The starting design is an 82-residue minibinder whose three helices and adjoining loops lie against a mostly helical surface of FlgC, a rod protein of the bacterial flagellar basal body.

The target sequence is: MPLMSIFDVAGSAMTAQSQRMNVTASNLANAESVTGPDGQPYRAKQVVFQVNPVAGADVGGVKVAGVVDDPSPLKTVYDPKNPAANAQGYVTMPNVNPVEEMVNMISASRSYQANVEALNTAKTLMLKTLTVGQ

The starting binder sequence is: DSIKKENLSEKERKFFLKEARKEFKKEPLLKKFIKKLAQNVDPNTPISQYFNMSPEEFFKVGEKAAKIYEKVIKKIKKKRKQ

In silico complex, binder last:
Amino acid sequence: MPLMSIFDVAGSAMTAQSQRMNVTASNLANAESVTGPDGQPYRAKQVVFQVNPVAGADVGGVKVAGVVDDPSPLKTVYDPKNPAANAQGYVTMPNVNPVEEMVNMISASRSYQANVEALNTAKTLMLKTLTVGQ
Amino acid sequence: DSIKKENLSEKERKFFLKEARKEFKKEPLLKKFIKKLAQNVDPNTPISQYFNMSPEEFFKVGEKAAKIYEKVIKKIKKKRKQ
């Protein structure tokens, strides 16, 4: 694989992991947001990825195809003291699993770092190639 | 090291969220990060643009989050034994 293809693959992966972390962090921050701007509870977001072919590479990059609502049902919990509770004392809660979101956030950060290290390695190899006769 | 996703009950997930947020407030980068993104999510804007964070700071956010995750999971597992 050419060194320039490593830059393209790692760069697209870094962008994808940054976007994944954005979505995961938003889900975690809104895990108990029962009333959004439209009066509805927050719905968890999920990132849809697609392979993004890189010219001259045997390995394709990735990119975010979109951000969509998680279709899983919202949870109903009994909390009559909550201002968002209905007449029967139930609150409709976001469909966020904070353990999953935090794991995903950590995973995205570590994948991002791996791509930074790949870029640094490619940079080092390119510099050594340019300093012929050393 | 990969972080294992723990299977928690609904009560344990609520405790996890409360404790994780408490620990996040002690870390300025995590506090700023979560608060800003809770208001506006644009998955096409890199996190570094939201917070002017270097790649090193981005990684530090993740590693601090990992330590908090492990700390809170440990508390939950201790409560299961009581």
């Amino acid at each position: 694989m050419p060194l320039m293809s490593i830059f393209d693959v790692a760069g697209s992966a870094m962008t994808a992991q940054s976007q994944r972390m954005n979505v995961t962090a938003s889900n975690l921050a809104n895990a108990e947001s029962v009333t959004g701007p439209d009066g509805q509870p927050y719905r968890a977001k999920q990132v849809v990825f697609q392979v993004n072919p890189v010219a001259g590479a045997d390995v394709g990059g990735v990119k975010v195809a979109g951000v969509v609502d998680d279709p899983s049902p919202l949870k109903t919990v009994y909390d009559p003291k909550n201002p968002a509770a209905n007449a029967q004392g139930y609150v409709t809660m976001p469909n966020v699993n904070p353990v999953e979101e935090m794991v995903n956030m950590i995973s995205a950060s570590r994948s991002y770092q791996a791509n930074v290290e790949a870029l640094n390695t490619a940079k080092t190899l390119m510099l050594k190639t340019l300093t012929v006769g050393q | 090291d990969s972080i294992k996703k723990e299977n928690l009950s609904e009560k344990e997930r609520k405790f996890f969220l409360k404790e994780a947020r408490k620990e996040f407030k002690k870390e300025p980068l995590l506090k700023k990060f979560i608060k800003k993104l809770a208001q506006n999510v644009d998955p096409n804007t890199p996190i570094s643009q939201y917070f002017n964070m270097s790649p090193e700071e981005f990684f530090k956010v993740g590693e601090k989050a990992a330590k908090i995750y492990e700390k809170v999971i440990k508390k939950i597992k201790k409560k299961r034994k009581q």

The binder's first helix sets F16 against target P98, V99 and M102, and L17 against target A31, E32 and P98. Its second helix follows the target from M21 to N30. Its third covers the target helix running from V99 to Q113, with binder F58 and F59 at one end and Y69 at the other. Around these largely nonpolar contacts, binder K5, E10, R21 and E63 form salt bridges with target E100, K75, E32 and R110, respectively.

All structures and outcomes here come from computation, not from measurement. Each round makes one replacement in the binder and compares it with the baseline, the best design up to that point.

The first round replaces Y with G at position 69, in the third helix. The interaction made by this variant is predicted to lose a great deal of strength against the baseline. The tyrosine lies across target V99, M102, V103 and I106, whereas the glycine variant cannot be placed reliably on the target. Glycine probably leaves this hydrophobic patch uncovered, and its flexibility may also loosen the helix. Y69 stays.

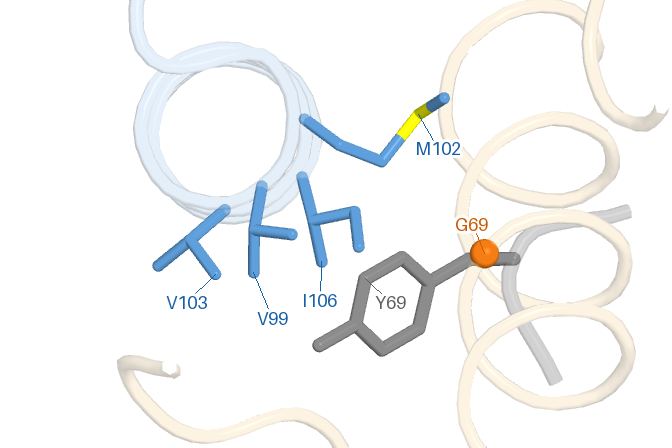
Y to G at position 69, with the old side chain in gray, the new residue in orange, and target V99, M102, V103 and I106 in blue. Each close-up shows one of several predicted models, with close polar atoms joined by dashes; a bond that most other predictions lack is treated as absent in the text.

With I to D at position 3, in the opening loop, predicted affinity for the target decreases. Isoleucine rests on target I106, while aspartate only grazes V103. Binder D1 also loses its backbone hydrogen bond to target R110, and binder F24 and F33 leave target M105 and M21, respectively. A short, charged side chain seems a poor match for this nonpolar surface, and I3 is retained.

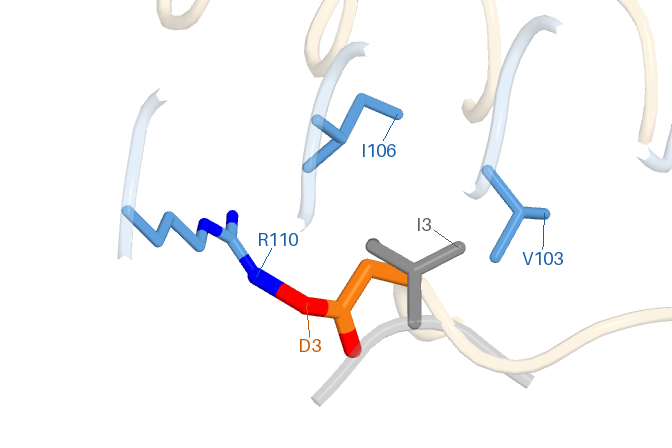
I to D at position 3, with target V103, I106 and R110.

Assuming the binder acquires L to N at position 17, in the first helix, the complex is expected to be far less stable. Leucine sits among target A31, E32 and P98, joining two stretches that are distant in sequence. With asparagine, no dependable arrangement of the complex emerges. The two side chains are similar in size, which suggests that leucine's nonpolar character matters here. The baseline stands.

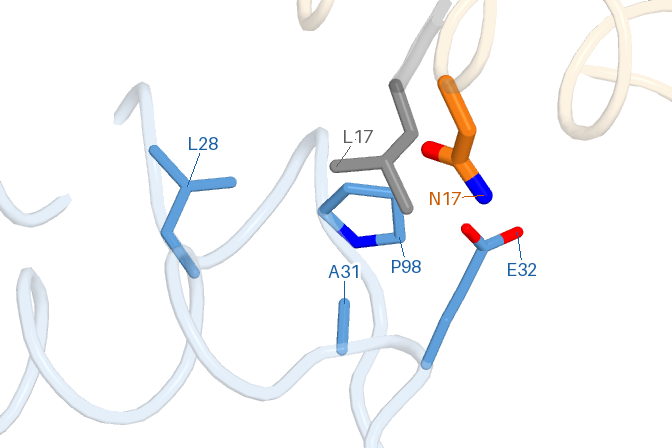
L to N at position 17, with the variant laid onto the earlier design's pose beside target L28, A31, E32 and P98.

The sequence containing E to F at position 6, in the opening loop, is predicted to bind the target more loosely. Glutamate and phenylalanine both merely brush target V99, so the ring adds no real packing. Meanwhile, binder D1 loses its hydrogen bond to target R110, and binder K5 and R13 stop packing against target E100 and N97, respectively. The replacement may disturb the loop's placement, and it is set aside.

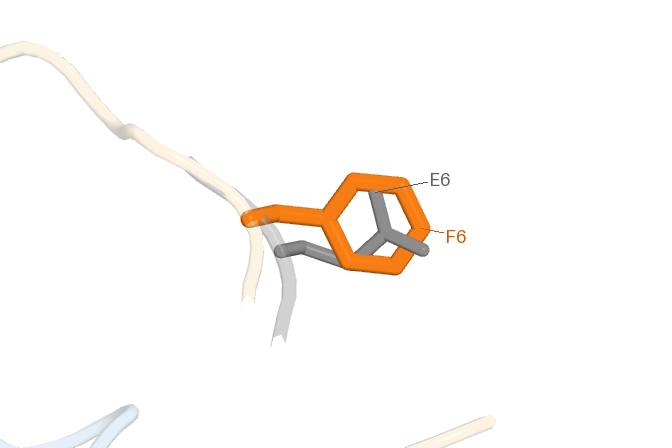
E to F at position 6, with no target residue near enough to be drawn.

The next round returns to the first helix with L to Y at position 17. This variant's computed affinity sinks far below the baseline. Where leucine fits against target A31, E32 and P98, tyrosine yields no trustworthy model of the complex, plausibly because its long, rigid ring needs too much room. Taken with the asparagine result, this points to a site that selects for both moderate size and nonpolar character. L17 remains.

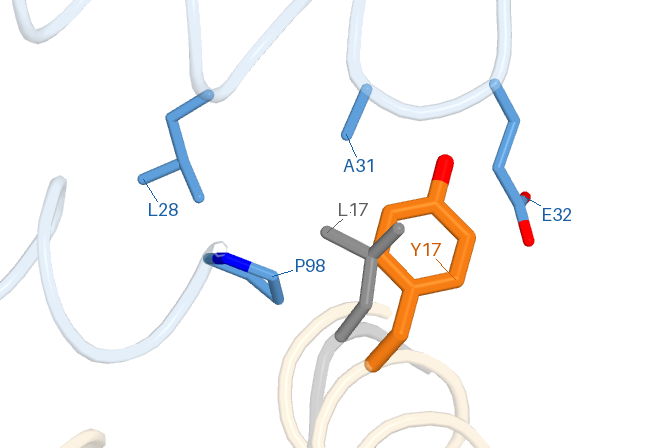
L to Y at position 17, with the variant superimposed on the earlier design's pose near target L28, A31, E32 and P98.

After G to H at position 62, in the third helix, the modelled interaction loses much of its strength. Glycine makes only glancing contact with target I106 and S109, and the histidine variant's position on the target is uncertain. A glycine with little contact can still matter by letting helices approach closely, and an imidazole ring may prevent that approach. G62 is kept.

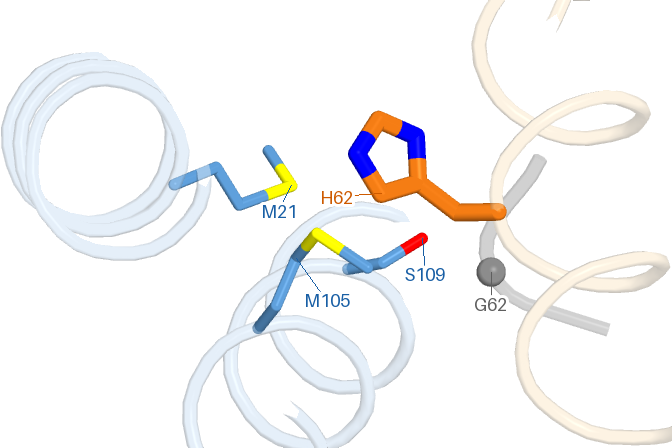
G to H at position 62, with target M21, M105 and S109.

In the event of L to S at position 37, in the second helix, affinity is expected to increase greatly. Leucine presses against target A25, whereas serine just skims S26. Binder F33 gains packing against target M105, and binder R21 gives up its hydrogen bond to the backbone of target A29. These contacts alone do not explain so large a gain, though a smaller side chain may let the helix settle more comfortably. The S37 variant becomes the baseline.

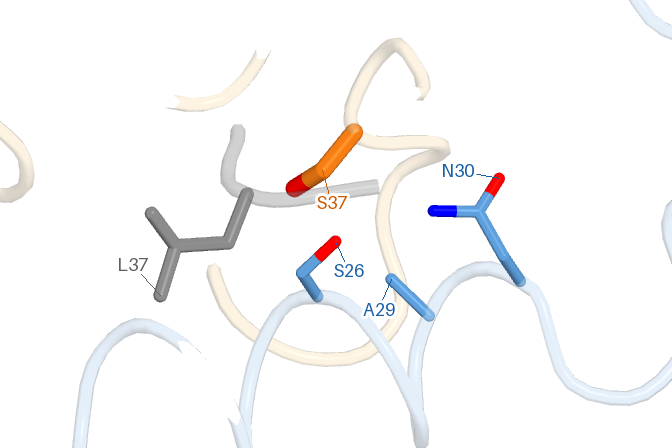
L to S at position 37, with the old binder laid onto the new pose beside target S26, A29 and N30.

If the binder acquires R to T at position 13, in the first helix, the complex is predicted to be about as stable as before. Arginine holds its positive charge near that of target K75. Threonine removes this pairing and lies against target P98. Relieving a repulsion might seem useful, but flexible charged groups can move apart or be screened by water, which may be why little changes. The baseline keeps R13.

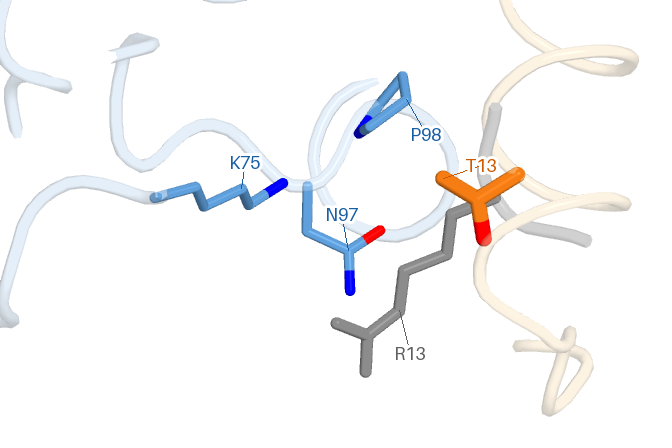
R to T at position 13, with target K75, N97 and P98.

The sequence containing P to V at position 43, in the loop after the second helix, is modelled as binding with essentially unchanged tightness. Proline scarcely reaches target V67. Valine nestles against the target's strand residues V64 and V67, and its backbone forms a hydrogen bond with target Q19. The added contacts bring no clear benefit, perhaps because the loop also loses proline's rigidity. The replacement is not carried forward.

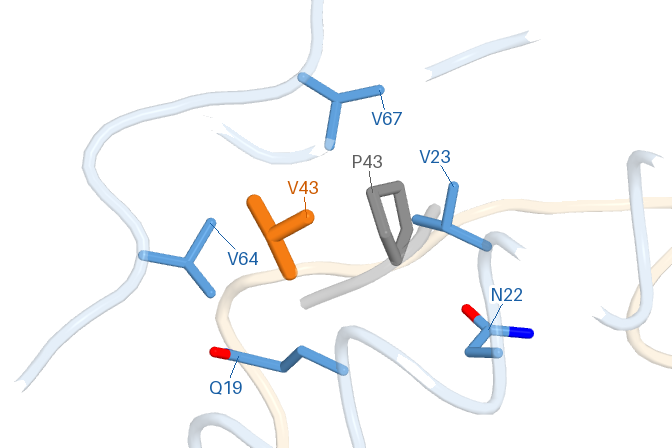
P to V at position 43, with target Q19, N22, V23, V64 and V67.

For L to A at position 8, in the opening loop, predicted affinity stays level with the baseline. Leucine leans on target V99, while alanine has no lasting contact with the target. Binder Y69 also loses touch with V99, and binder Y50 picks up target Q19. Packing at V99 thus appears either dispensable or offset by the new contact. The baseline is unchanged.

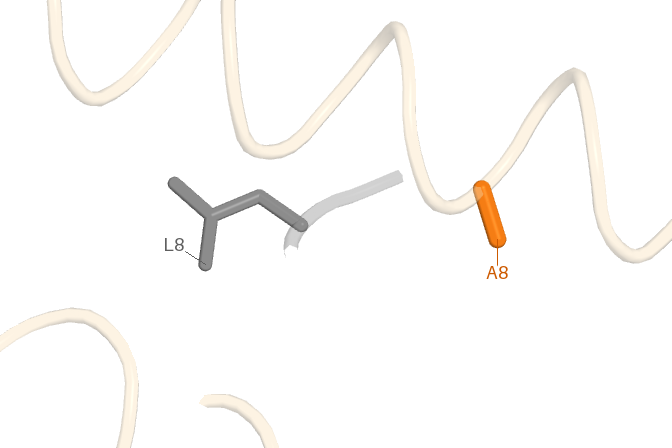
L to A at position 8, with the old binder laid onto the new pose and no target residue close enough to be drawn.

With R to T at position 21, in the first helix, the computed interaction keeps roughly the strength of the baseline. Arginine forms a salt bridge with target E32 and a hydrogen bond to the backbone of target L28. The shorter threonine maintains neither, although binder Y50 again gains contact with target Q19. Polar bonds must repay the cost of displacing water, so their net contribution here may be small. R21 stays.

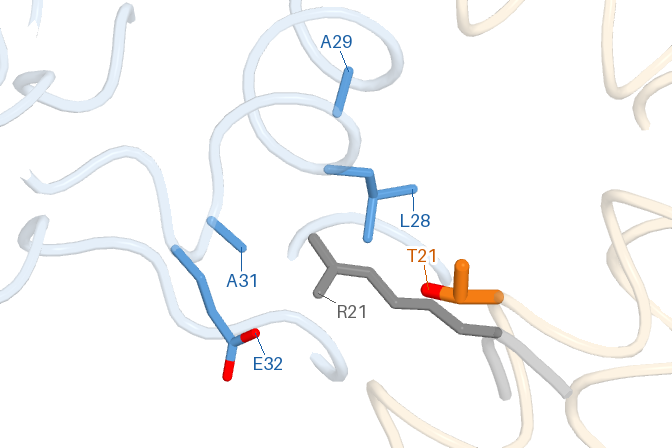
R to T at position 21, with target L28, A29, A31 and E32.

Following V to D at position 41, just beyond the second helix, affinity is expected to stay about where it is. Valine rests against target S26, whereas aspartate finds no persistent partner. The carboxylate can presumably remain in water, and the lost packing seems to count for little. The baseline retains V41.

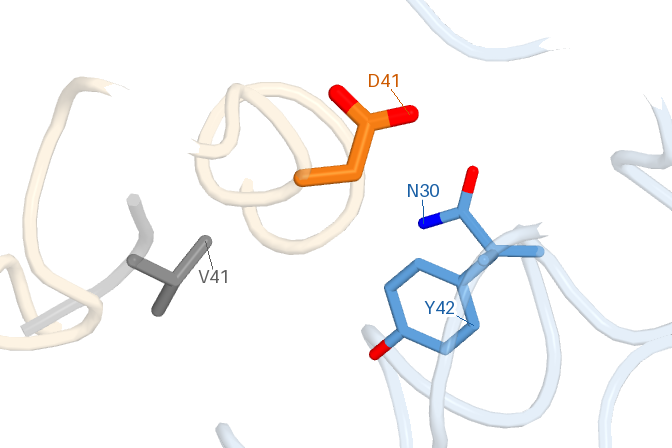
V to D at position 41, with the old binder superimposed on the new pose near target N30 and Y42.

Assuming the binder acquires V to I at position 61, in the third helix, the modelled complex is about as stable as before. Valine lightly touches target M21 and M105, and isoleucine, one carbon larger, makes fuller contact with M21. The backbone of binder S37 gains a hydrogen bond to target S26, while binder V41 loses its packing there. These small exchanges may cancel, and V61 remains.

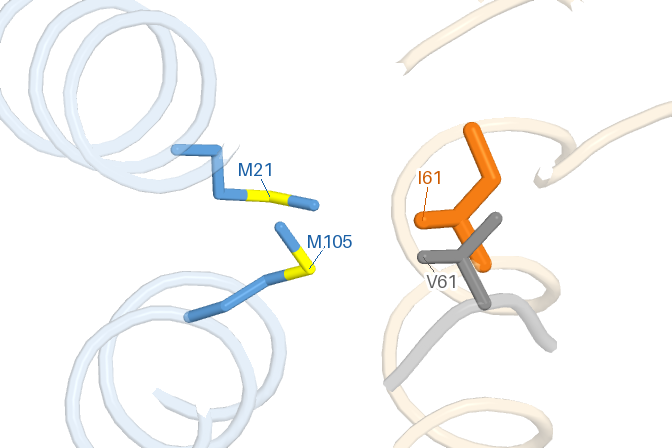
V to I at position 61, with target M21 and M105.

The sequence containing F to I at position 59, also in the third helix, is predicted to bind the target more tightly. Phenylalanine contacts target Q113 and makes a backbone hydrogen bond to target S109. Isoleucine lacks that bond but lies against both Y112 and Q113 of the target. Elsewhere, binder A65 meets target I106 and binder R21 regains its bond to the backbone of target A29, while binder F33 leaves target M105 and binder E63 loses its salt bridge to target R110. The compact, branched side chain may seat this end of the helix better. I59 joins S37 in the baseline.

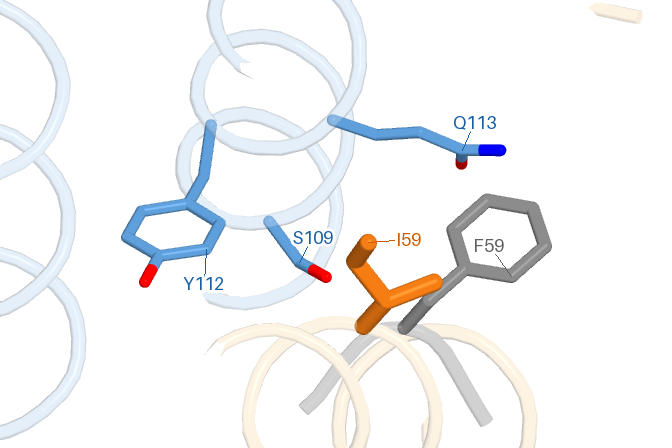
F to I at position 59, with target S109, Y112 and Q113.

For A to V at position 65, farther along the same helix, computed affinity sinks below the baseline. Alanine touches target I106, and valine extends this to M102 and M105. Binder A20, F24 and F33 gain packing with target M102, L28 and M105, respectively. However, binder F33 and S37 lose their packing against target N22, and binder R21 loses its bond to target A29. The extra bulk may shift the binder away from N22, at a cost the new contacts do not repay. A65 is kept.

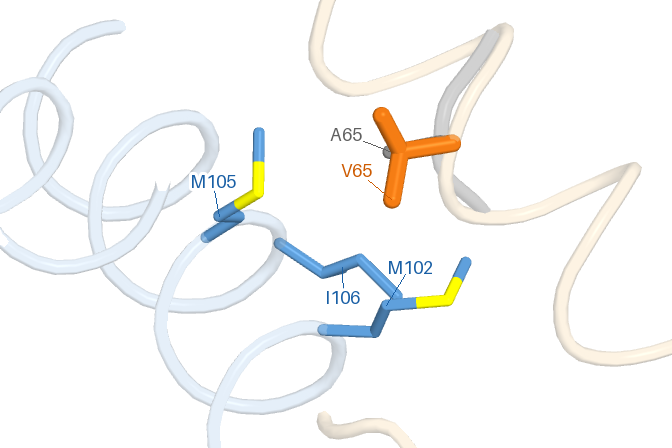
A to V at position 65, with target M102, M105 and I106.

Another round revisits the second helix with S to I at position 37. The interaction is predicted to lose strength sharply against the baseline. In the current baseline, serine forms a hydrogen bond with target N22 and fits against both N22 and A25. Isoleucine only grazes N22, which also loses its packing with binder F33 and its hydrogen bond to the backbone of binder F51. Binder Y50 leaves target V67, although F33 regains target M105. Since leucine and isoleucine both fare much worse than serine, this site seems to favor a small, polar side chain. S37 stays.

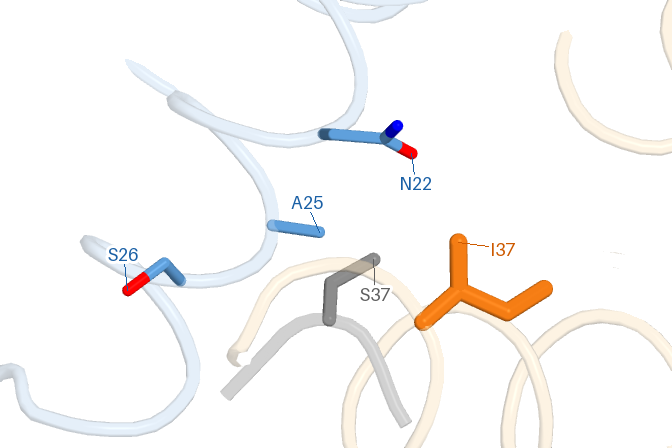
S to I at position 37, with target N22, A25 and S26.

In the event of F to I at position 24, in the first helix, predicted affinity holds about steady. Phenylalanine lies on target M102, while isoleucine makes only faint contact with target L28, and binder R21 loses its hydrogen bond to the L28 backbone. The ring may be dispensable because binder F16, I68 and Y69 also cover M102. The replacement is not adopted.

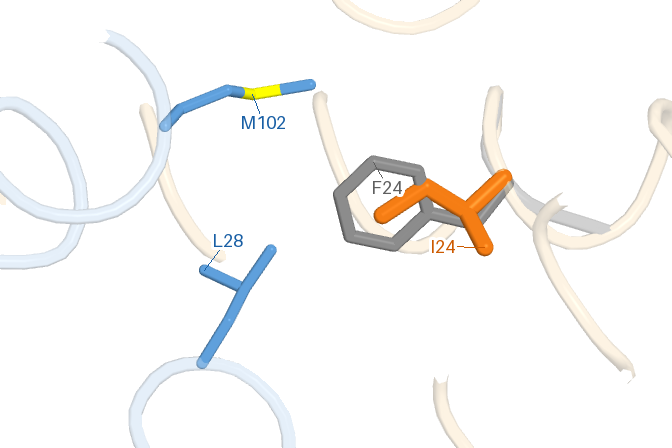
F to I at position 24, with target L28 and M102.

The best design of the series combines L to S at position 37 with F to I at position 59. Its interface is modelled with confidence, and it is predicted to bind far better than the starting design.

Its sequence is: DSIKKENLSEKERKFFLKEARKEFKKEPLLKKFIKKSAQNVDPNTPISQYFNMSPEEFIKVGEKAAKIYEKVIKKIKKKRKQ

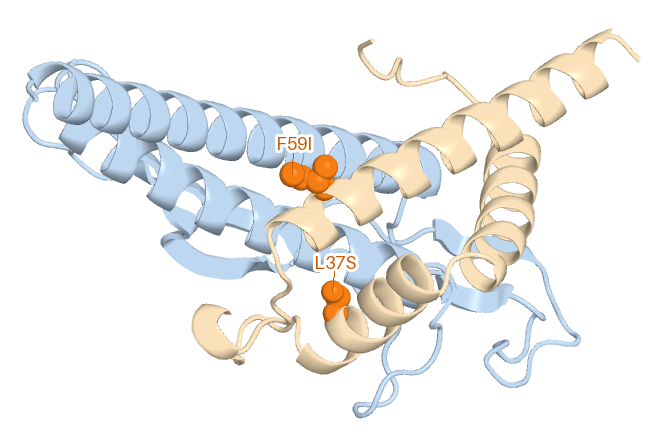
The whole final complex, with the target in pale blue, the binder in pale orange, and the side chains that differ from the start, S37 and I59, as orange spheres.

Against FlgC, the predictions favor well-fitted hydrophobic side chains at a few binder positions: tyrosine at 69 over the target patch around M102, V103 and I106, leucine at 17 between target A31 and P98, isoleucine at 3 beside target I106, and isoleucine over phenylalanine at 59 against target Y112 and Q113. Binder F16 and F58 also pack broadly, but no round tests them. Elsewhere the predictions favor small residues: serine at 37 facing target N22 and A25, glycine at 62 and alanine at 65.

Binder positions 8, 13, 21, 24, 41, 43 and 61 each tolerate the one replacement tried, so a contact gained or lost is by itself a weak guide to predicted affinity. The changes to avoid, on these predictions, are adding bulk at 37, 62 or 65, removing the side chain at 69, placing a polar amide or a large ring at 17, and introducing a negative charge at 3 or phenylalanine at 6.